The target was a bacterial cysteine-rich CPCC domain-containing protein.

Target sequence: MSPASSLTARMNCPCCGYPTLPERNAYEICELCNWEDDGQDEENAEEVCGGPNSDYSLAEARKNFKLYRVMYAPERDQRITGRDSPLEYDTKGRLMAAFESMLGGEQVSRAELEAEIERLERLLQDETTRQVREYERKHSGA

Starting minibinder: QLSRKTQLKVLKNELREIEASGYKELLEEFKELVKAIVEYAKEHPDEKDDDGSNPFTKEQIEKMNELIEEARKLLQ

Predicted structure:
Amino acid sequence: MSPASSLTARMNCPCCGYPTLPERNAYEICELCNWEDDGQDEENAEEVCGGPNSDYSLAEARKNFKLYRVMYAPERDQRITGRDSPLEYDTKGRLMAAFESMLGGEQVSRAELEAEIERLERLLQDETTRQVREYERKHSGA
Amino acid sequence: QLSRKTQLKVLKNELREIEASGYKELLEEFKELVKAIVEYAKEHPDEKDDDGSNPFTKEQIEKMNELIEEARKLLQ
Repeated sequence: MSPASSLTARMNCPCCGYPTLPERNAYEICELCNWEDDGQDEENAEEVCGGPNSDYSLAEARKNFKLYRVMYAPERDQRITGRDSPLEYDTKGRLMAAFESMLGGEQVSRAELEAEIERLERLLQDETTRQVREYERKHSGA
Repeated sequence: QLSRKTQLKVLKNELREIEASGYKELLEEFKELVKAIVEYAKEHPDEKDDDGSNPFTKEQIEKMNELIEEARKLLQ
């Protein structure tokens, strides 16, 4: 894991607001909301810019995240599964709570919160990999 | 079809595993591929990746598949 991915060095995702990005403007993909950070921010939040986030503006993505825990509207979800699995949805909820505890000055050990955040992020990453391997198996015949 | 964003997430997951393993040459190949993908995206901001178009070049897709398979063999 690179030094930029430590929680103290992280940047907030412009869509969900949580510290999920190692740096801004580097096309990093937020594990919570799936926004790919192409540098959009407040000055162009209402604009549909195209690129990696397709026909979503940052403003629409923010609204969707508040409702659905992902940048996508349910009828236009672009992931291969079309939605969060129950594992993903629950894990995202726990991850958001962990971030909020750390920001709120909770007296639980910071090291324990950081370890829990990293564990939850790995669960999301592993689920993505599992979904893709399953997709490849069904469509590639390997 | 897998979207560009989904494929990039998997590529970065594999990069994370390779970084932990210490396979230096494979790590550099993955980093170069990610850099090229990001540069392509910056040069083609209007391309759609979920409507049947793929913003990766054919060469990038082929290289991505090669690196992922090589990583999977080495990291078993």

All structures and binding outcomes here were computed, with each verdict drawn from a predicted interface rather than a measurement.

## Mutant 1: positions 20, 31, 35 and 53

Ala20Glu, Lys31Glu, Lys35Glu and Ser53Gly replaced binder residues that had no steady contact with the target. Carrying them, the binder was predicted to bind better than the starting design, and it became the current lead. The pose shifted, and salt bridges formed from Glu20 to target Arg122 and from binder Arg16 to target Asp126, while binder Glu17 lost its bridge to Arg122. The new charge pairs plausibly helped, although no replacement was tested alone.

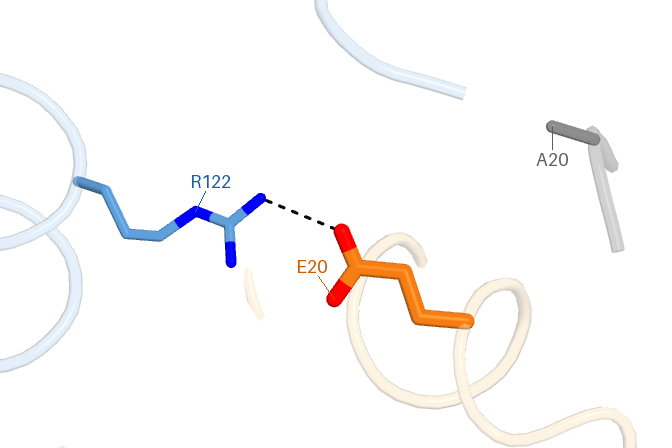
Ala20Glu near target Arg122, with the old binder laid onto the new pose, the old side chain gray, the new one orange and target residues blue. The close-ups each come from a single predicted structure, whose polar contacts are dashed; some don't hold up in repeat predictions, and the text doesn't count them.

## Mutant 2: positions 20, 51, 59 and 60

Glu20His, Asp51Gln, Glu59Ile and Gln60Trp changed residues that had, respectively, paired with target Arg122, grazed Gln78, rested on Tyr27 and hydrogen-bonded to Glu36. The modelled hold on the target was far weaker than the current lead's. No reliable pose emerged, so lost charge pairing and tryptophan's bulk were only possible causes.

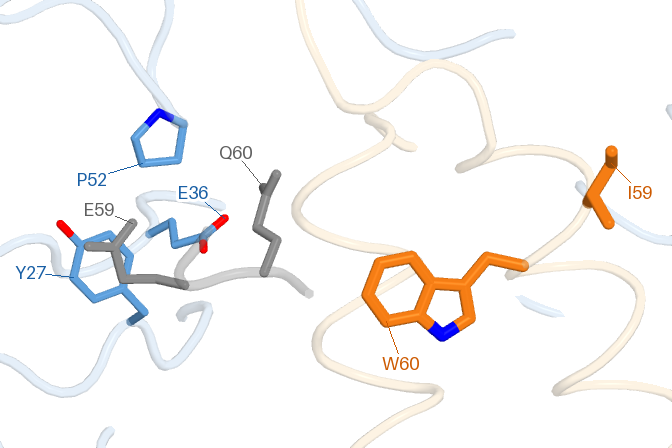
Gln60Trp and Glu59Ile laid onto the earlier pose, with target Tyr27, Glu36 and Pro52.

## Mutant 3: position 27

Leu27Ala shortened a side chain in the binder's second helix that made no lasting target contact. The computed effect on binding was favorable, and this became the current lead. Ala27 made no contact either, but the pose shifted, restoring salt bridges from binder Arg4 and Glu14 to target Glu36 and Arg133 as some other contacts lapsed. The benefit was presumably indirect.

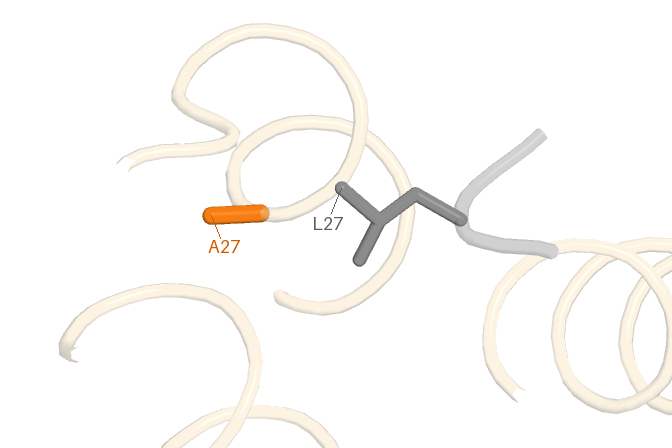
Leu27Ala, with the old binder laid onto the new pose and no target residue close enough to draw.

## Mutant 4: position 4

Arg4Trp replaced the salt-bridge partner of target Glu36. This mutant was expected to bind less tightly than the current lead. Trp4 lay against target Gly51 and Pro52, but that packing apparently could not compensate for the lost charge pair.

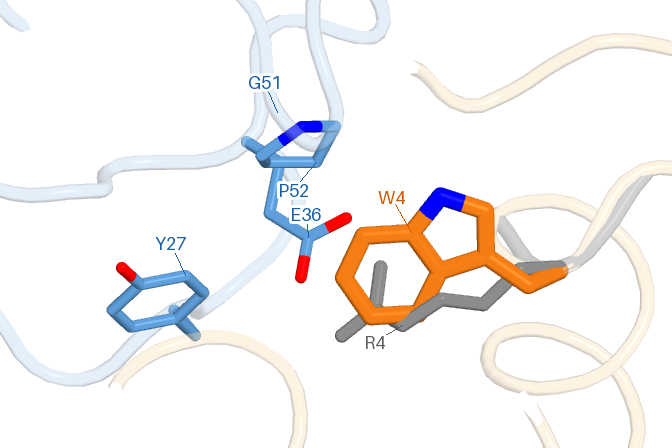
Arg4Trp with target Tyr27, Glu36, Gly51 and Pro52.

## Mutant 5: positions 4, 13, 17 and 47

Arg4Tyr, Asn13Asp, Glu17Arg and Glu47Thr came together. Arg4 had paired with target Glu36, and Asn13 had hydrogen-bonded to target Thr129 and the Gln125 backbone. Glu17 had sat near target Asp126, and Glu47 had brushed the target's Gly50–Pro52 loop. With these changes, the binder was predicted to bind far worse.

Tyr4 hydrogen-bonded to Glu36, and Arg17 paired with Asp126 but approached the like-charged target Arg133. Asp13 lost the backbone bond and brought negative charge near Asp126. That was a likely cost, since aspartate lacks asparagine's hydrogen-donating amide.

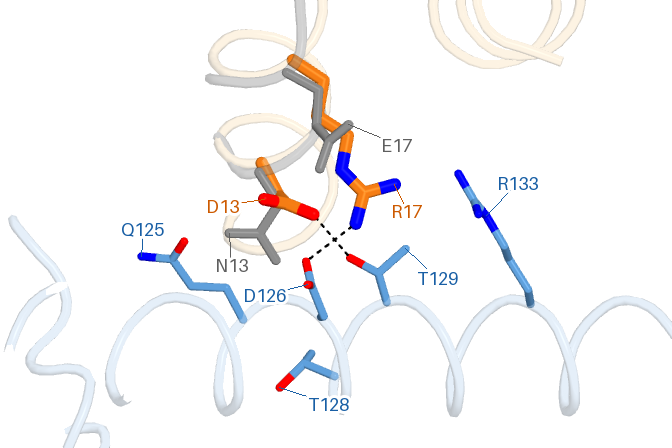
Asn13Asp and Glu17Arg with target Gln125, Asp126, Thr128, Thr129 and Arg133.

## Mutant 6: positions 2, 4, 13 and 48

Arg4Tyr and Asn13Asp recurred with Leu2Gln and Lys48Ile. Leu2 had nestled against target Ile80, Val132, Tyr135 and Glu136, while Lys48 had touched target Gly50 and Ser54 and paired with Asp55. The predicted hold was far weaker. Gln2 hydrogen-bonded to Glu136 but left Val132 and Tyr135, and Ile48 could form no salt bridge. The recurring pair again lost its salt bridge and backbone bond, so the penalty may have been shared.

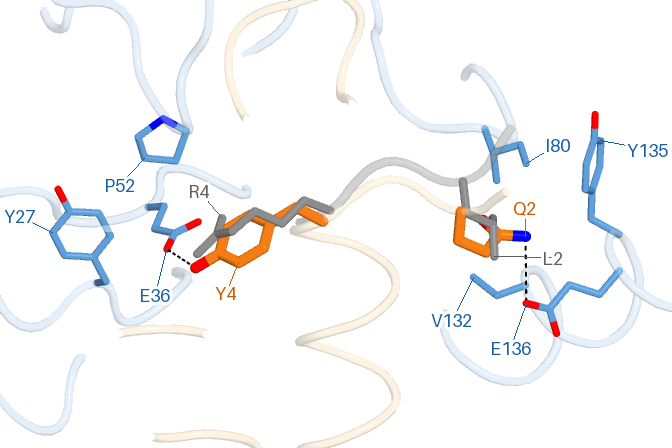
Leu2Gln and Arg4Tyr with target Tyr27, Glu36, Pro52, Ile80, Val132, Tyr135 and Glu136.

## Mutant 7: position 38

Val38Phe enlarged a side chain resting on target Tyr27. Its computed effect on binding was unfavorable. Phe38 touched the same tyrosine and gained no other partner, so the contacts left the decline unexplained.

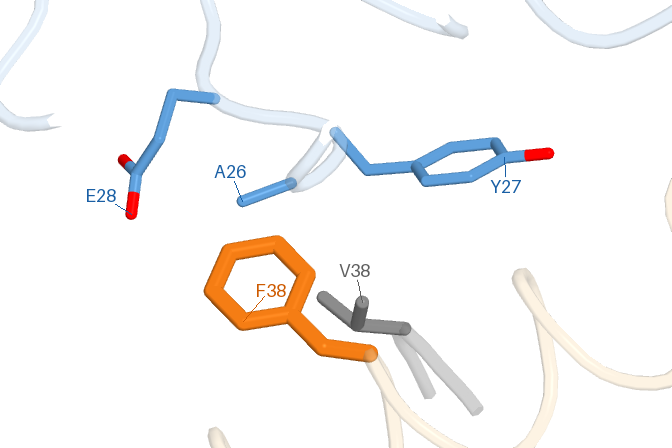
Val38Phe with target Ala26, Tyr27 and Glu28.

## Mutant 8: positions 4, 9, 20 and 41

Arg4Tyr was combined with Lys9Val, Glu20Asp and Ala41Met. Arg4, Lys9 and Glu20 had formed salt bridges with target Glu36, Glu31 and Arg122, respectively. Lys9 had also contacted target Ile29 and Asn34, and Ala41 had touched target Tyr27. The mutant was expected to bind less tightly. Val9 kept only Ile29, and the shorter Asp20 scarcely reached Arg122. Losing these salt bridges probably outweighed Met41's new packing against target Gly51 and Pro52.

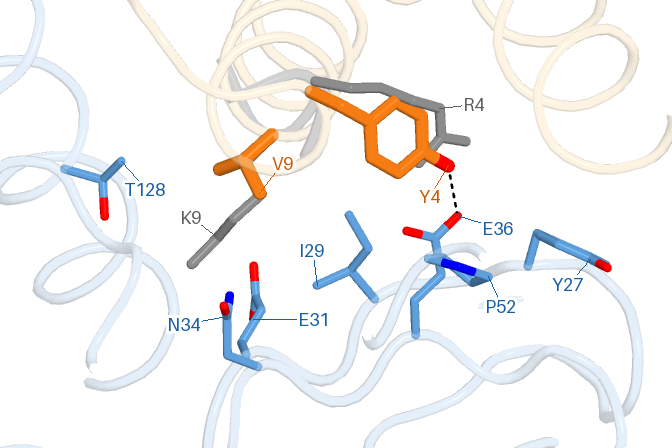
Lys9Val and Arg4Tyr with target Tyr27, Ile29, Glu31, Asn34, Glu36, Pro52 and Thr128.

## Mutant 9: position 46

Asp46Asn neutralized a loop residue that skimmed target Cys49, Gly50 and Gly51. Carrying it, the binder was predicted to bind about as well as the current lead, which was retained. Asn46 hydrogen-bonded to the Cys49 backbone, but at this peripheral site the bond may merely have replaced one to water.

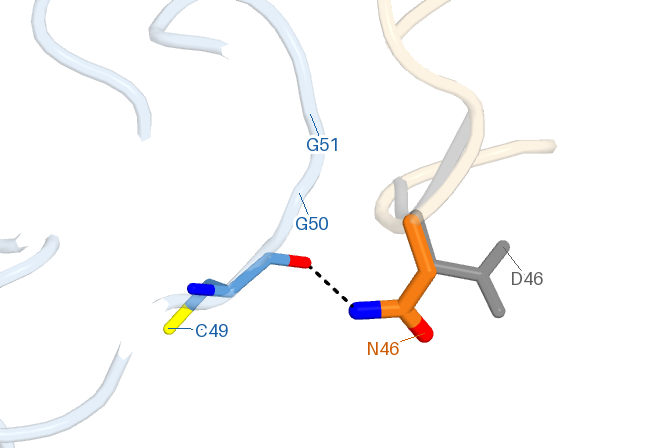
Asp46Asn with target Cys49, Gly50 and Gly51.

## Mutant 10: positions 5, 9, 46 and 48

Lys5Val, Lys9Trp, Asp46Thr and Lys48Ser were made together. Lys5 and Lys9 had both leaned on target Ile29 while bonding to polar groups, including those of target Asn34. Asp46 and Lys48 had bordered the target's Gly50 loop. The modelled hold was far weaker, and the complex could not be placed with confidence. Lysine offers both a nonpolar stem and a charged tip, a combination that none of the new residues supplied.

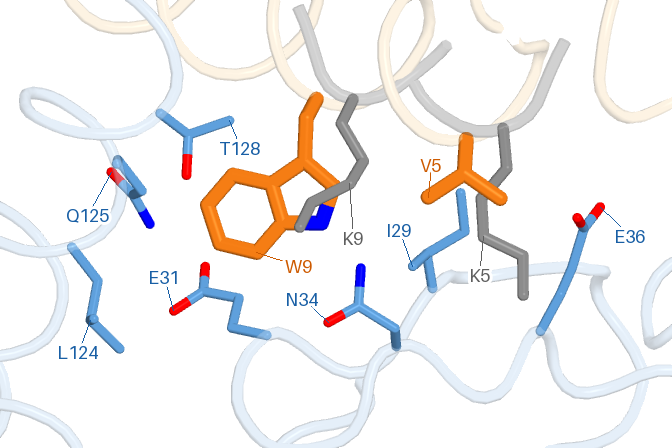
Lys9Trp and Lys5Val with target Ile29, Glu31, Asn34, Glu36, Leu124, Gln125 and Thr128.

## Mutant 11: positions 23, 55, 56 and 66

Tyr23Ala, Pro55Lys, Phe56Ile and Glu66Lys changed three loop residues and one in the third helix, none in steady contact with the target. The predicted effect was favorable, making this the current lead. The new residues also stayed off the interface, but binder Lys48 now hydrogen-bonded to the target's Gly50 backbone and binder Asp51 packed against target Gln78. The binder's loop may have settled differently, though the responsible replacement was not identified.

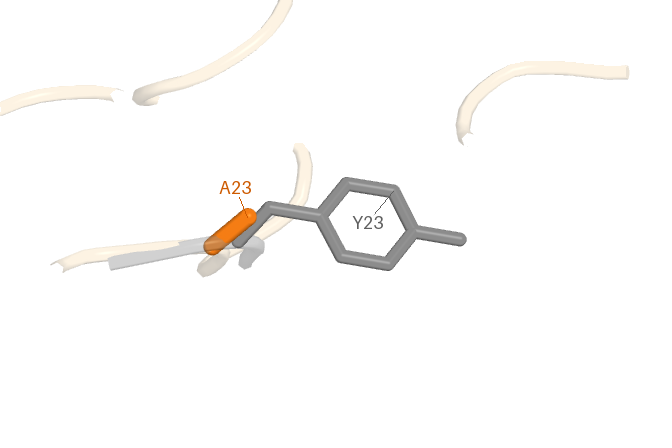
Tyr23Ala, with no target residue close enough to draw.

## Mutant 12: position 8

Leu8Met altered a hydrophobic contact with target Ile29. The mutant was expected to bind less tightly than the current lead. Met8 hardly reached Ile29, suggesting that branched leucine fitted this surface better than a flexible, unbranched chain.

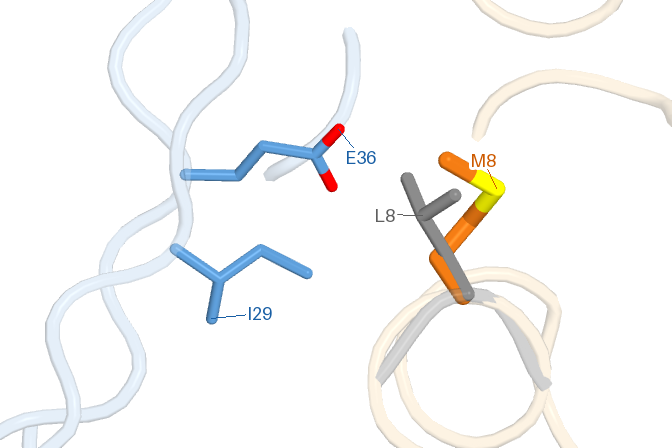
Leu8Met with target Ile29 and Glu36.

## Mutant 13: positions 4, 14, 16 and 56

Arg4Thr, Glu14Asp and Arg16Lys changed the salt-bridge partners of target Glu36, Arg133 and Asp126, while Ile56Phe reverted a noncontacting residue. Arg16 had also lain along target Arg122 and Gln125. Carrying this set, the binder was predicted to bind far worse. Asp14 kept its bridge, but Thr4 lost contact and Lys16 only grazed Gln125. Charge alone apparently did not reproduce arginine's reach and broad bonding surface at position 16.

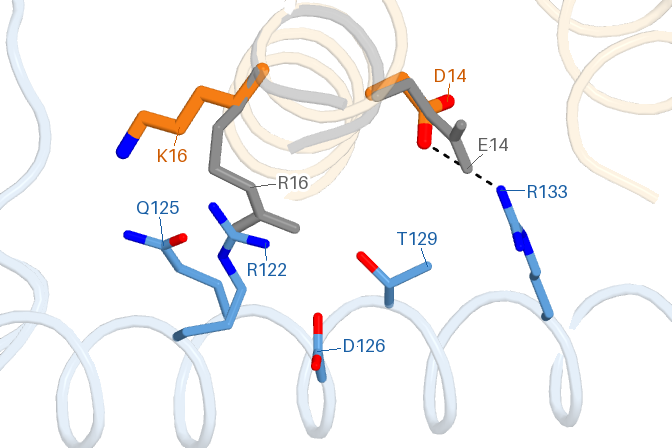
Arg16Lys and Glu14Asp with target Arg122, Gln125, Asp126, Thr129 and Arg133.

## Mutant 14: positions 1, 13, 19 and 54

Gln1Glu, Asn13Phe, Glu19Pro and Asn54His replaced residues that had, in order, bonded through the backbone to target Tyr135, bridged Gln125 and Thr129, grazed Met1, and touched Gly51 and Pro52. The computed hold was far weaker. Glu1 and His54 preserved their contacts, whereas Phe13 traded its hydrogen bonds for packing. That exchange probably hurt, and proline may also have disturbed the binder's first helix.

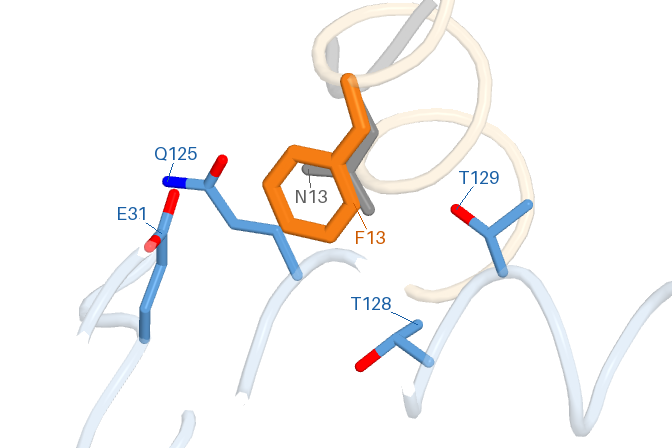
Asn13Phe with target Glu31, Gln125, Thr128 and Thr129.

## Mutant 15: positions 12, 45, 48 and 51

Lys12Met, Pro45Glu, Lys48Asn and Asp51His were introduced together. Lys12 had paired with target Glu28, Pro45 and Lys48 had met target Gly50, and Asp51 had touched target Gln78. The predicted effect was strongly unfavorable. None of the new residues held a steady contact, and the pose shifted, separating binder Arg4 from target Glu36. The combined losses likely loosened the interface.

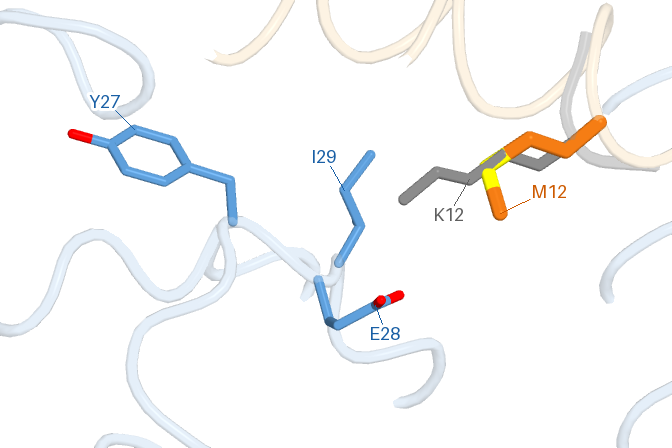
Lys12Met with target Tyr27, Glu28 and Ile29.

## Mutant 16: positions 4, 10, 13 and 19

Arg4Tyr, Val10Tyr, Asn13Gln and Glu19Val changed residues facing target Glu36, Val132, the Gln125–Thr129 helical turn and Met1, respectively. The mutant was expected to bind less tightly. Tyr10 added packing against Thr129, but Tyr4 again gave up the salt bridge. Gln13 kept the Thr129 hydrogen bond and missed the Gln125 backbone, suggesting that the amide's length mattered.

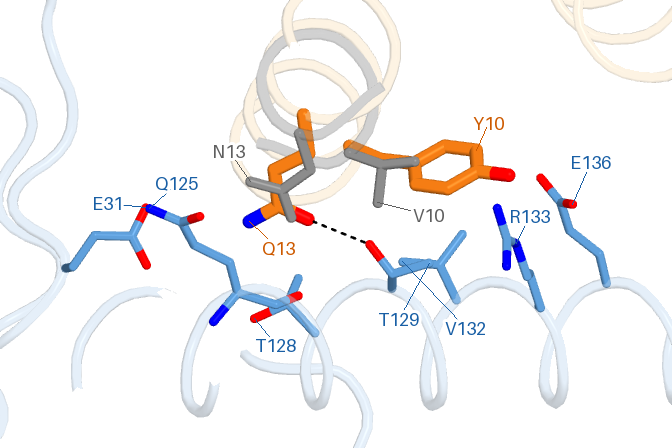
Asn13Gln and Val10Tyr with target Glu31, Gln125, Thr128, Thr129, Val132, Arg133 and Glu136.

## Mutant 17: positions 5, 13, 20 and 72

Lys5Glu, Asn13Glu, Glu20Asp and Arg72Asp each installed an acidic side chain. Lys5 had hydrogen-bonded to target Asn53 and the Asn34 backbone, and Asn13 to target Gln125 and Thr129. Glu20 had paired with target Arg122, and Arg72 had sat near target Arg133. With these replacements, the binder was predicted to bind far worse. Glu5 lost Asn53, Glu13 lost its hydrogen bonds, and Asp20 fell short of Arg122. Any relief of repulsion at position 72 was apparently outweighed.

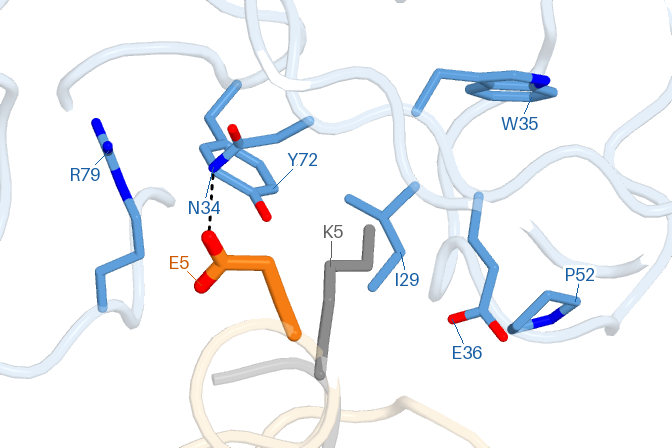
Lys5Glu with target Ile29, Asn34, Trp35, Glu36, Pro52, Tyr72 and Arg79.

## Mutant 18: positions 5, 8, 19 and 52

Lys5Ala and Leu8Phe changed residues packed against target Ile29, while Glu19Asp and Gly52Asp changed ones that lightly touched target Met1 and the Gly50 loop. The modelled hold was far weaker. No dependable pose was obtained, but removing Lys5's hydrogen bonds while reshaping the Ile29 contact offered a plausible explanation.

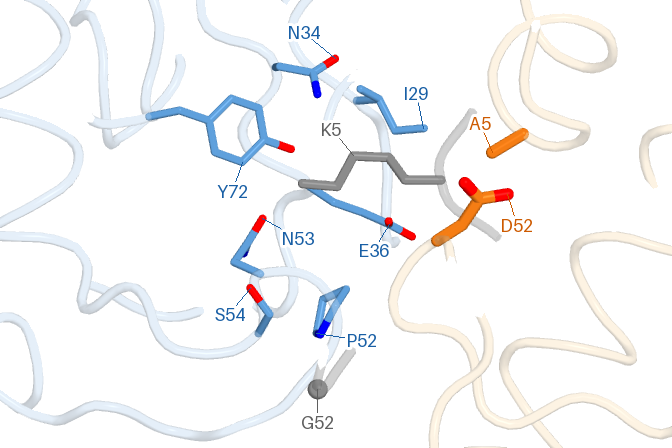
Lys5Ala and Gly52Asp laid onto the earlier pose, with target Ile29, Asn34, Glu36, Pro52, Asn53, Ser54 and Tyr72.

## Mutant 19: positions 9, 14, 52 and 53

Lys9Ile and Glu14Gln replaced the salt-bridge partners of target Glu31 and Arg133, and Gly52Lys and Gly53Glu replaced glycines that brushed target Gly51 and Ser54. The computed effect was unfavorable. Ile9 still packed against target Ile29 and Thr128, but both bridges disappeared, as did several contacts of the binder's loop. Lost charge pairing and a stiffer loop may both have contributed.

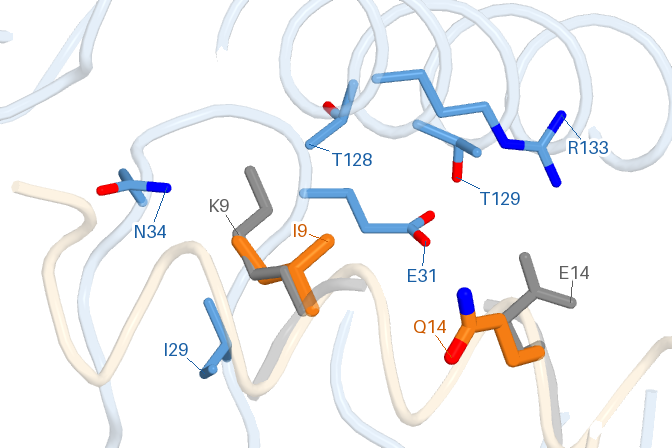
Lys9Ile and Glu14Gln with target Ile29, Glu31, Asn34, Thr128, Thr129 and Arg133.

## What the predictions favored

The best design was mutant 11, which also carried the replacements of mutants 1 and 3. It had a confidently modelled interface and was predicted to bind far better than the starting design.

Final sequence: QLSRKTQLKVLKNELREIEESGAKELAEEFEELVEAIVEYAKEHPDEKDDDGGNKITKEQIEKMNKLIEEARKLLQ

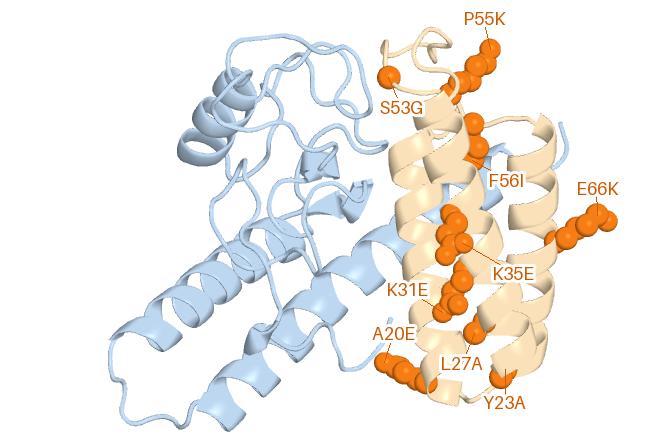
The final complex, with the target pale blue, the binder pale orange and side chains that differed from the start as orange spheres.

The binder's first helix carried most of the interface, and the predictions favored matching its charges to the target's. Binder Arg4, Lys9, Lys12 and Arg16 paired with target Glu36, Glu31, Glu28 and Asp126, while binder Glu14 and the long Glu20 met target Arg133 and Arg122. Binder Lys5 and Asn13 supplied hydrogen bonds to both side chains and backbone. Modest aliphatic residues suited the nonpolar patches, with Leu2 on target Ile80 and Tyr135, Leu8 on Ile29, Val10 on Val132 and Val38 on Tyr27.

Single replacements argued against tryptophan at position 4, methionine at 8 and phenylalanine at 38. Combined replacements argued, less directly, against changing Lys5 or Asn13, shortening Glu20, or trading salt bridges for hydrophobic bulk. Every predicted gain came from changing positions that had no steady target contact, so the predictions favored keeping the established contact residues and adjusting the positions around them.